# Reading a nanobody interface, mutation by mutation

Our target was a SnoaL-like domain-containing protein from Actinomycetes.

Target sequence: MTTTATPVLARWFEYMDSDDPDRVLTMITDDFVMSVQFSRGGGASTEFVGDRAALIGYLAQREKSTLVHHLDAGAVVDGHELVLGRTTRDGAFEASFNASAQVDADGRVRRLLIARTPELSFAR

Starting nanobody, numbered sequentially rather than by an antibody scheme: QLQLVESGGGLVQAGGSMRLSCAASGSISGYAIGWHRQAPGKQRELVAAILKEYSGADDSVKGRFTISRDNTKNTVYLQMNSLKVEDTAVYYCARYGYGSPGGGYWGQGTQVTVSS

Structure prediction before any mutation:
């Protein structure tokens, strides 16, 4: 049982799945940077790399969805939260993802790495 | 239909300060506003953005540039301090469009030239 093993990432995705995802901006350090790799399948992918200012722009342009993040397994090692998760859209599997967050002493995210793909499922 | 008009640009010495304004013809409350810049021969890049009480500046200008807004005037500002020659660019204000990359409203731009 490890559903609270990664509390910072759990809150991050709770906010991202909510009606007010902008709250993730309260969870990051002044020197925050993130990288997100989005596989679309068939060898195609896109990447977002950005700091706080870029994240503000991303949130403002993000399409609303019924996407839900499920954190299936997690661990904390040396101030890093590591997650294996999956997303569903309208209850149906959408993608698997990994997330890794470097968390500072105040519980804020300094670095965030996310990779996701629709082509592999870990859930049974 | 929304118009954004940038002002406050001009010539400034390196190390100096300048404040850019972005005046909107209608309400910008609840929308994210960004300042972008485009130097000669370069692609347009994000400089700073503000959404509600949240704001941030690109790492290259962090600590020197601050974005702010005055909701009573429908205006967003970019305070630029410790200017460098590398900050020379046309600066654009944008109100971002929801759900569509590259959508939204853009101003015509204001030139900032930093001389050594």
């Amino acid at each position: 049982m490890t559903t609270t093993a990664t509390p910072v990432l759990a809150r991050w995705f709770e906010y991202m799945d909510s009606d007010d995802p902008d709250r993730v901006l309260t969870m990051i350090t002044d020197d925050f940077v993130m990288s997100v790799q989005f596989s679309r399948g068939g060898g195609a992918s896109t990447e977002f790399v950005g700091d706080r200012a870029a994240l503000i722009g991303y949130l403002a342009q993000r399409e609303k969805s019924t996407l839900v993040h499920h954190l299936d397994a997690g661990a904390v090692v040396d101030g890093h939260e590591l997650v294996l998760g999956r997303t569903t859209r309208d209850g149906a599997f959408e993608a698997s993802f990994n997330a890794s967050a470097q968390v500072d002493a105040d519980g804020r995210v300094r670095r965030l790495l996310i990779a996701r793909t629709p082509e592999l499922s870990f859930a049974r | 239909q929304l118009q954004l008009v940038e002002s406050g640009g001009g010539l400034v010495q390196a190390g100096g300060s300048m404040r850019l304004s972005c005046a909107a013809s209608g309400s910008i409350s609840g929308y994210a506003i960004g300042w972008h810049r485009q130097a000669p021969g370069k692609q347009r890049e994000l400089v700073a953005a503000i959404l509600k009480e949240y704001s941030g500046a690109d790492d290259s200008v962090k600590g020197r540039f601050t974005i702010s807004r005055d909701n009573t005037k429908n205006t967003v500002y970019l305070q630029m301090n410790s200017l460098k020659v590398e900050d020379t660019a046309v600066y654009y204000c944008a109100r971002y469009g929801y759900g569509s990359p590259g959508g939204g409203y853009w101003g015509q731009g204001t030139q900032v030239t930093v001389s050594s």

Every structure here was computed rather than measured, so take each effect on binding as a prediction.

## 1. Y98R

We began in the nanobody's CDR3, where Tyr98 lay against target Arg62, Glu63 and Lys64 and hydrogen-bonded to the Lys64 backbone. Replacing it with arginine was predicted to improve binding, and this mutant became the reference, the design to beat.

Yet Arg98 only grazed target Ala60, and binder Gly99 lost its backbone hydrogen bond with target Gln61. The contacts did not explain the gain, though a positive charge may have suited a surface with several acidic residues.

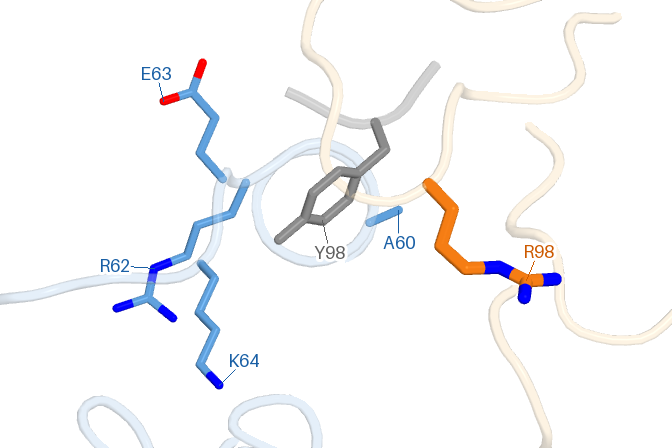
Y98R, with the old side chain in gray, the new one in orange, and target Ala60, Arg62, Glu63 and Lys64 in blue. Dashes in these pictures mark polar contacts in a single prediction; only those that persist from model to model count as bonds in the text.

## 2. G56S

In CDR2, Gly56 made glancing contact with Arg52, Ala53 and Ile56 on a target helix. Serine here was predicted to be severely damaging, and the reference stood.

The model could no longer place the nanobody reliably. Glycine has no side chain, so perhaps even a small addition hindered the approach to the helix.

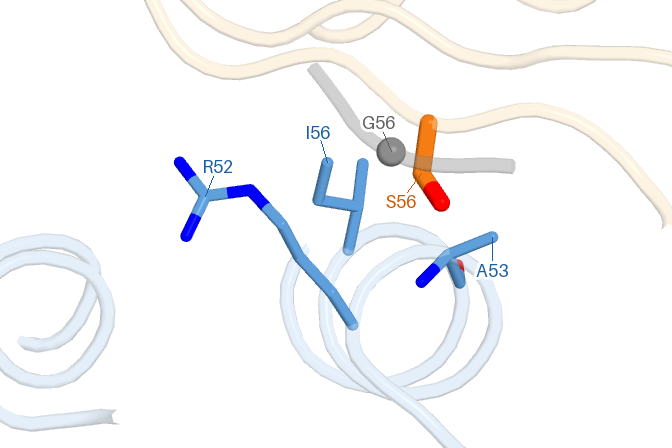
G56S beside target Arg52, Ala53 and Ile56.

## 3. G97V

Another glycine, Gly97 in CDR3, lightly touched target Ala60 and Gln61. Its mutation to valine was favored by the calculation and carried forward.

Val97 touched the same residues just as lightly, but its neighbors changed. Binder Arg98 and Gly99 gained backbone-to-backbone hydrogen bonds with target Ala60 and Gln61, respectively, while binder Pro101 lost its packing against Gln61. Branched valine restricts the backbone, and may have held the loop in a shape suited to those bonds.

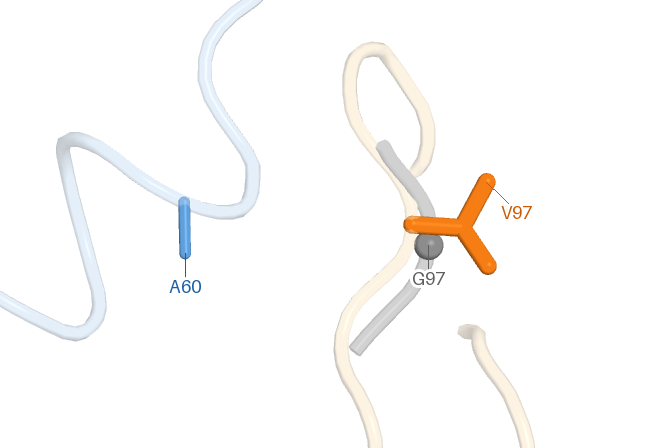
G97V next to target Ala60.

## 4. G104N

Further along CDR3, Gly104 had no lasting contact with the target. Asparagine in its place was predicted to be neutral, so the reference kept glycine.

Asn104 hydrogen-bonded to target Gln61, and binder Ala32 settled against target Ala60. However, the backbone of binder Gly102 lost its own bond to Gln61, so the gains and the loss may have cancelled.

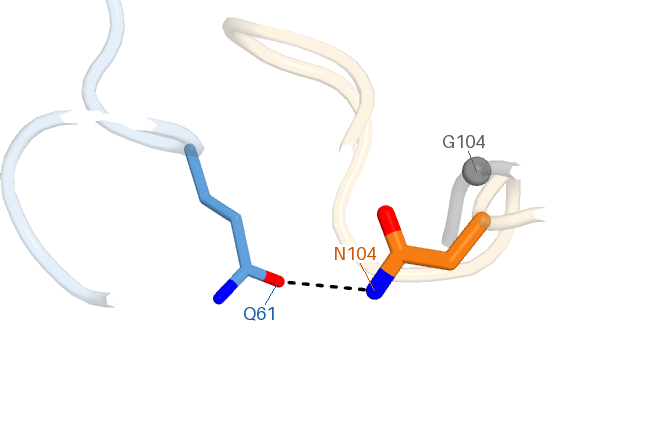
G104N with target Gln61.

## 5. S55Q

Ser55 in CDR2 used its backbone to hydrogen-bond with target Arg52. Glutamine was predicted to be tolerated, without advantage, and was not kept.

Gln55 merely brushed target Arg52 and Ile56, and the bond was gone. That suggested the bond contributed little, or that the light contacts made up for it.

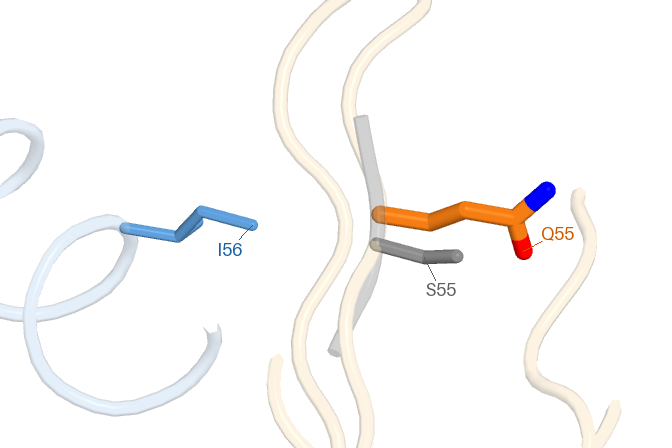
S55Q near target Ile56.

## 6. L51I/S100G/G104N

Here three mutations came together. In the reference, binder Leu51 rested on target Asp22 and Ile56, Ser100 skimmed target Gln61, and Gly104 had no steady partner. The combination was predicted to be beneficial, and all three entered the reference.

Ile51 kept the packing against target Ile56, while Gly100, through its backbone, and Asn104 both hydrogen-bonded to target Gln61. Binder Arg98 now bonded to the backbone of target Arg62, giving up a salt bridge with Asp22 and bonds to the Leu59 and Ala60 backbones. A better fit around Gln61 was a plausible reason, but no single mutation could take the credit. Remember that G104N alone had made no clear difference.

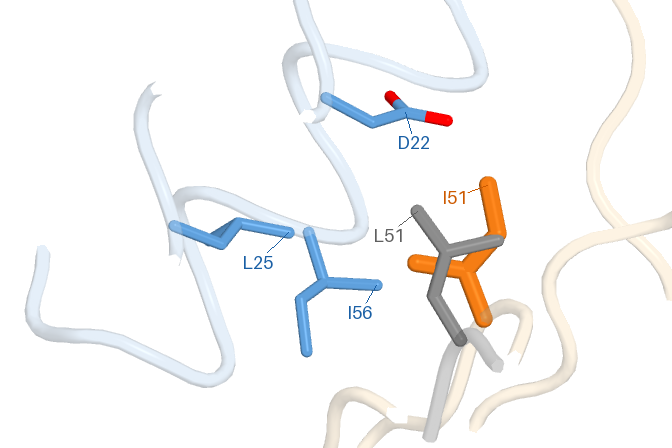
L51I among target Asp22, Leu25 and Ile56.

## 7. R98Y

Binder Arg98 now lay along target Arg62 and Glu63, besides bonding to the Arg62 backbone. Putting tyrosine back was predicted to impair binding, so arginine stayed.

Tyr98 leaned on target Ala60 instead, without the hydrogen bond. Arginine had now outranked tyrosine in two backgrounds, which suggested that charge or flexibility mattered more here than an aromatic ring.

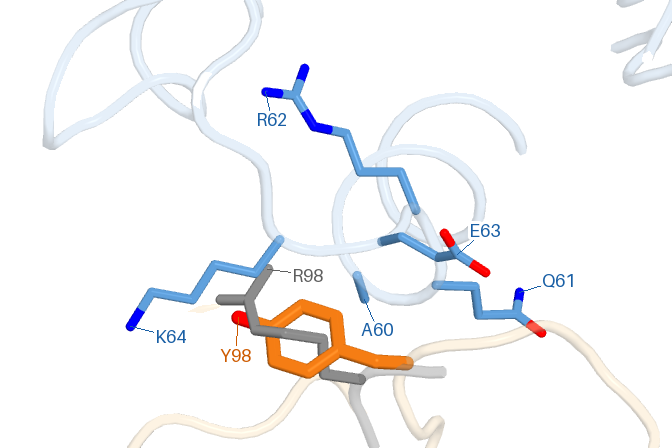
R98Y with the target stretch from Ala60 to Lys64.

## 8. R98K

What about lysine in place of the same arginine, with its contacts to target Arg62 and Glu63? This mutation was predicted to be harmless but no improvement, and the reference was unchanged.

Lys98 hydrogen-bonded to the backbone of target Leu59 and rested against Ala60. Since different partners gave a similar result, a long, positively charged side chain probably counted for more than any particular contact.

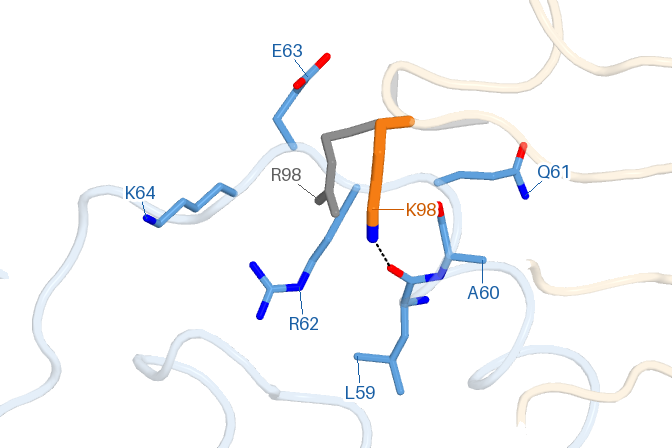
R98K alongside target residues Leu59 through Lys64.

## 9. G99Y

Next door, binder Gly99 shared a backbone-to-backbone hydrogen bond with target Gln61. The calculation strongly disfavored tyrosine here, and glycine remained.

Tyr99 lay against target Glu63, but the Gln61 bond disappeared, as did the bond from binder Arg98 to target Arg62. New packing by binder Ala32 and Ile51 on target Ala60, and by binder Asp59 on target Asp51, did not compensate. The loop probably needed glycine's small size or backbone freedom to align its hydrogen bonds.

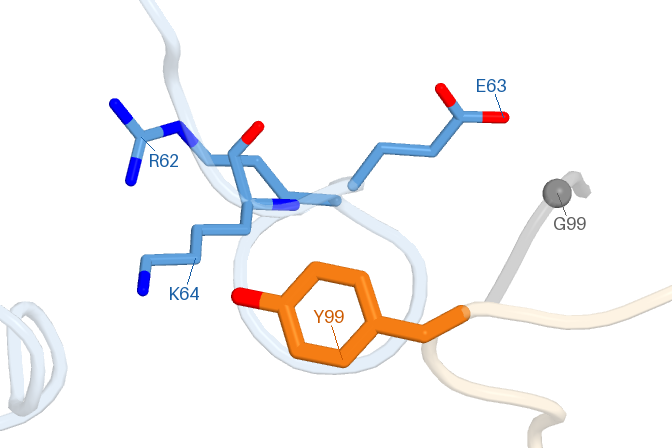
G99Y with target Arg62, Glu63 and Lys64, the old binder laid onto the new pose.

## 10. A49V

Back in CDR2, the methyl group of Ala49 sat against target Ala53 and Ile56. Enlarging it to valine was predicted to be harmful, and the mutant was set aside.

Val49 touched the same residues, but binder Leu46 lost its packing on target Ala54, and binder Asn104 its bond to target Gln61. The extra bulk may have nudged the nanobody away from the helix, at a cost to contacts elsewhere.

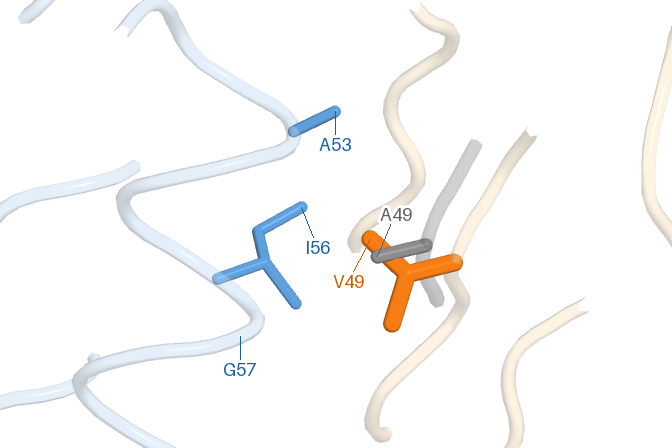
A49V facing target Ala53, Ile56 and Gly57.

## 11. N104L

Binder Asn104 hydrogen-bonded to target Gln61, something a leucine side chain cannot do. The swap was predicted to be neutral, and the reference retained asparagine.

Leu104 made only slight contact with Gln61, but the backbone of binder Gly103 picked up a bond to it. Apparently this flexible loop had more than one way to satisfy that glutamine.

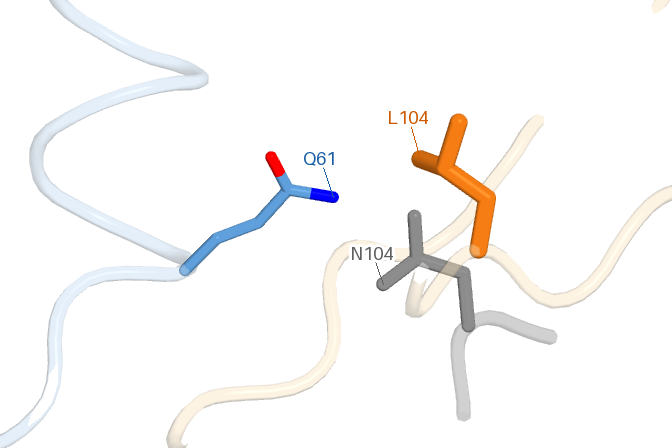
N104L beside target Gln61.

## 12. G56S

Serine at binder position 56 came up again, now in the updated reference, where Gly56 still skimmed target Arg52, Ala53 and Ile56. It was predicted to be deleterious, though less drastically than before, and was dropped.

This time the model placed Ser56 against target Arg52 and Ala53, and binder Asp59 against target Asp51. Notice that more contact did not mean a better design. Here it may have reflected crowding.

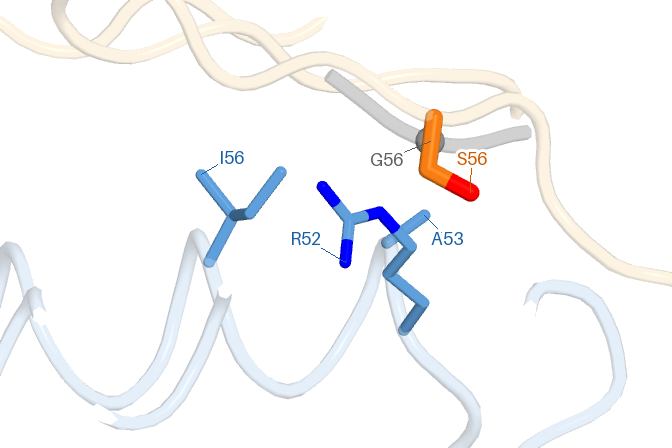
G56S in the updated background, with target Arg52, Ala53 and Ile56.

## 13. R98N

Asparagine then replaced binder Arg98, the partner of target Arg62 and Glu63. The mutant was disfavored by the calculation, leaving the reference as it was.

Asn98 hardly reached target Ala60 and Arg62, and binder Gly99 lost its backbone bond with target Gln61. Polarity alone seemed insufficient: arginine and lysine combined reach with positive charge, which neither asparagine nor tyrosine did.

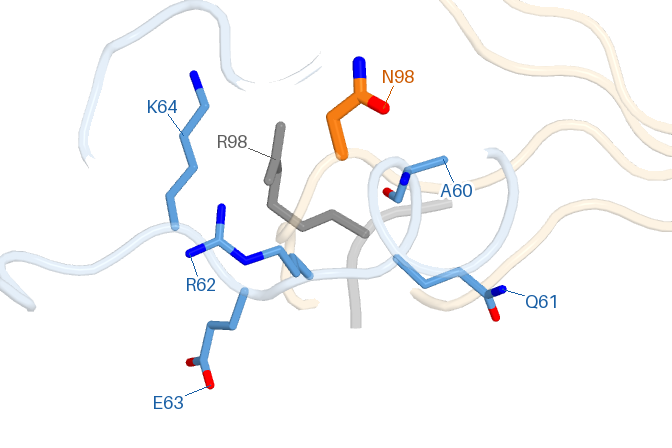
R98N with target residues Ala60 through Lys64.

## 14. G56V

Binder Gly56, in light contact with target Arg52, Ala53 and Ile56, was next changed to valine. This was predicted to impair binding severely, and glycine stayed.

No trustworthy arrangement of the complex emerged, so there were no new contacts to read. Together with both serine mutants, the result suggested too little room for a side chain, or a backbone shape that only glycine adopts easily.

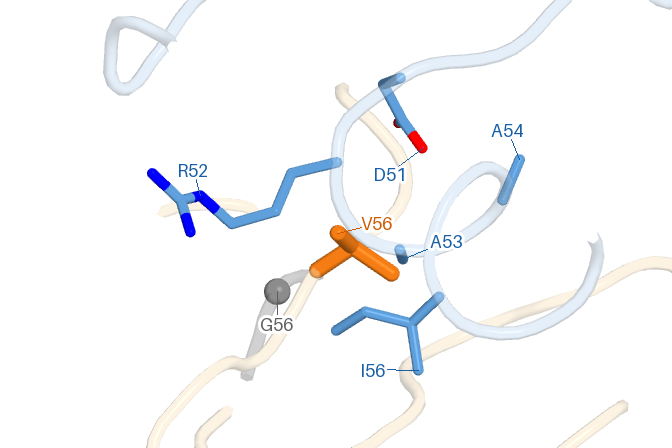
G56V laid onto the earlier design's pose, with target Asp51, Arg52, Ala53, Ala54 and Ile56.

## 15. A49F

Phenylalanine took the place of binder Ala49, which nestled against target Ala53 and Ile56. The mutation was predicted to be highly damaging and was not carried forward.

The calculation found no dependable way to seat this nanobody. Alanine ranked above valine, and phenylalanine fell much further, a trend consistent with a tight space where size mattered more than hydrophobicity.

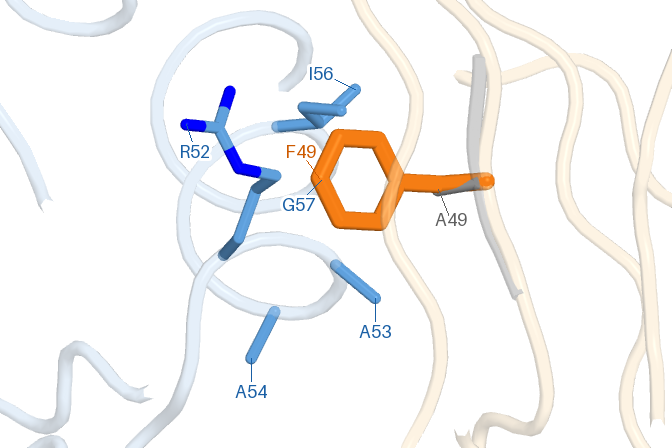
A49F laid onto the earlier design's pose, with target Arg52, Ala53, Ala54, Ile56 and Gly57.

## 16. I33F

Ile33 in CDR1 made no consistent contact with the target. Phenylalanine there was predicted to be advantageous, and this mutant became the reference.

Phe33 had no steady target contact either, but binder Ile51 gained packing on target Ala60, and binder Asp59 on target Asp51. The ring may have repositioned the binding surface from within the nanobody. Both contacts had also appeared with G99Y, however, so they were at most a partial explanation.

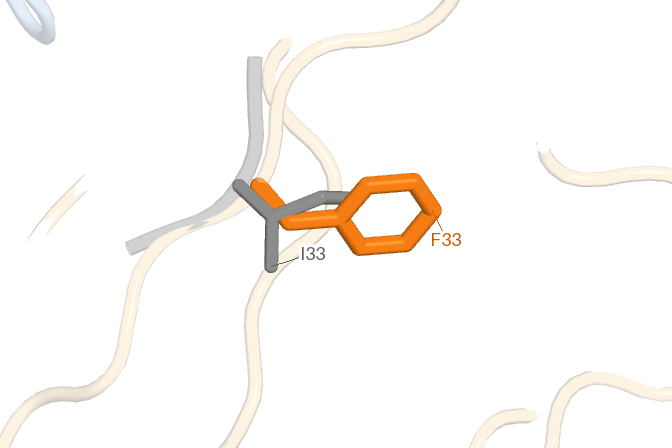
I33F, with no target residue close enough to be drawn.

## 17. I51F

The same substitution came to CDR2, where Ile51 lay against target Asp22, Ile56 and Ala60. Here phenylalanine was predicted to be harmful, and isoleucine was retained.

Phe51 kept Asp22 and Ala60 but lost Ile56. Binder Ala49 gained packing on target Ala53, while binder Asp59 lost it on target Asp51. A flat ring probably fitted this spot less well than the branched chains of leucine and isoleucine, both of which reached Ile56.

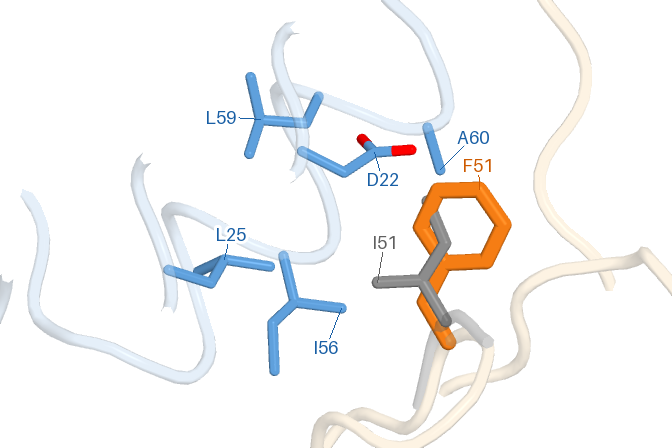
I51F among target Asp22, Leu25, Ile56, Leu59 and Ala60.

## What this target asked of a binder

The best design overall was mutant 16, carrying I33F/L51I/G97V/Y98R/S100G/G104N. It was predicted to bind far better than the starting nanobody, and its interface was modeled with confidence.

Final sequence: QLQLVESGGGLVQAGGSMRLSCAASGSISGYAFGWHRQAPGKQRELVAAIIKEYSGADDSVKGRFTISRDNTKNTVYLQMNSLKVEDTAVYYCARYVRGGPGGNYWGQGTQVTVSS

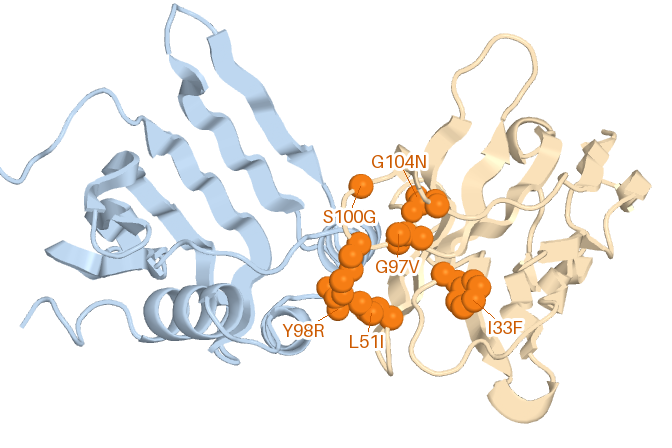
The whole final complex, with the target in pale blue, the binder in pale orange, and side chains that differ from the start as orange spheres.

Against the target helix bearing Arg52, Ala53 and Ile56, the predictions favored a low, close-fitting binder surface: alanine at 49, glycine at 56, and a branched aliphatic residue at 51. Away from direct contact, they preferred phenylalanine to isoleucine at 33.

Several binder residues supported the modeled interface but were never varied. Lys52 formed salt bridges with target Asp20 and Asp22, and Tyr54 covered target Asp22, Leu25 and Thr26. Leu46 met target Ala53 and Ala54, Tyr96 lay on target Gly57, Ala60 and Gln61, and Asp59 and Lys62 hydrogen-bonded to target Asp51 and Asp30, respectively.

In CDR3, the predictions favored valine over glycine at 97, a long, positively charged side chain at 98, and glycine at 99, whose backbone bonded to target Gln61. Binder Gly100 and Asn104 also engaged that glutamine, although Gly100 was never tested alone and leucine was tolerated at 104. What the predictions argued against was added bulk at binder positions 49 and 56, an aromatic ring at 51 or 99, and loss of the positive charge at 98.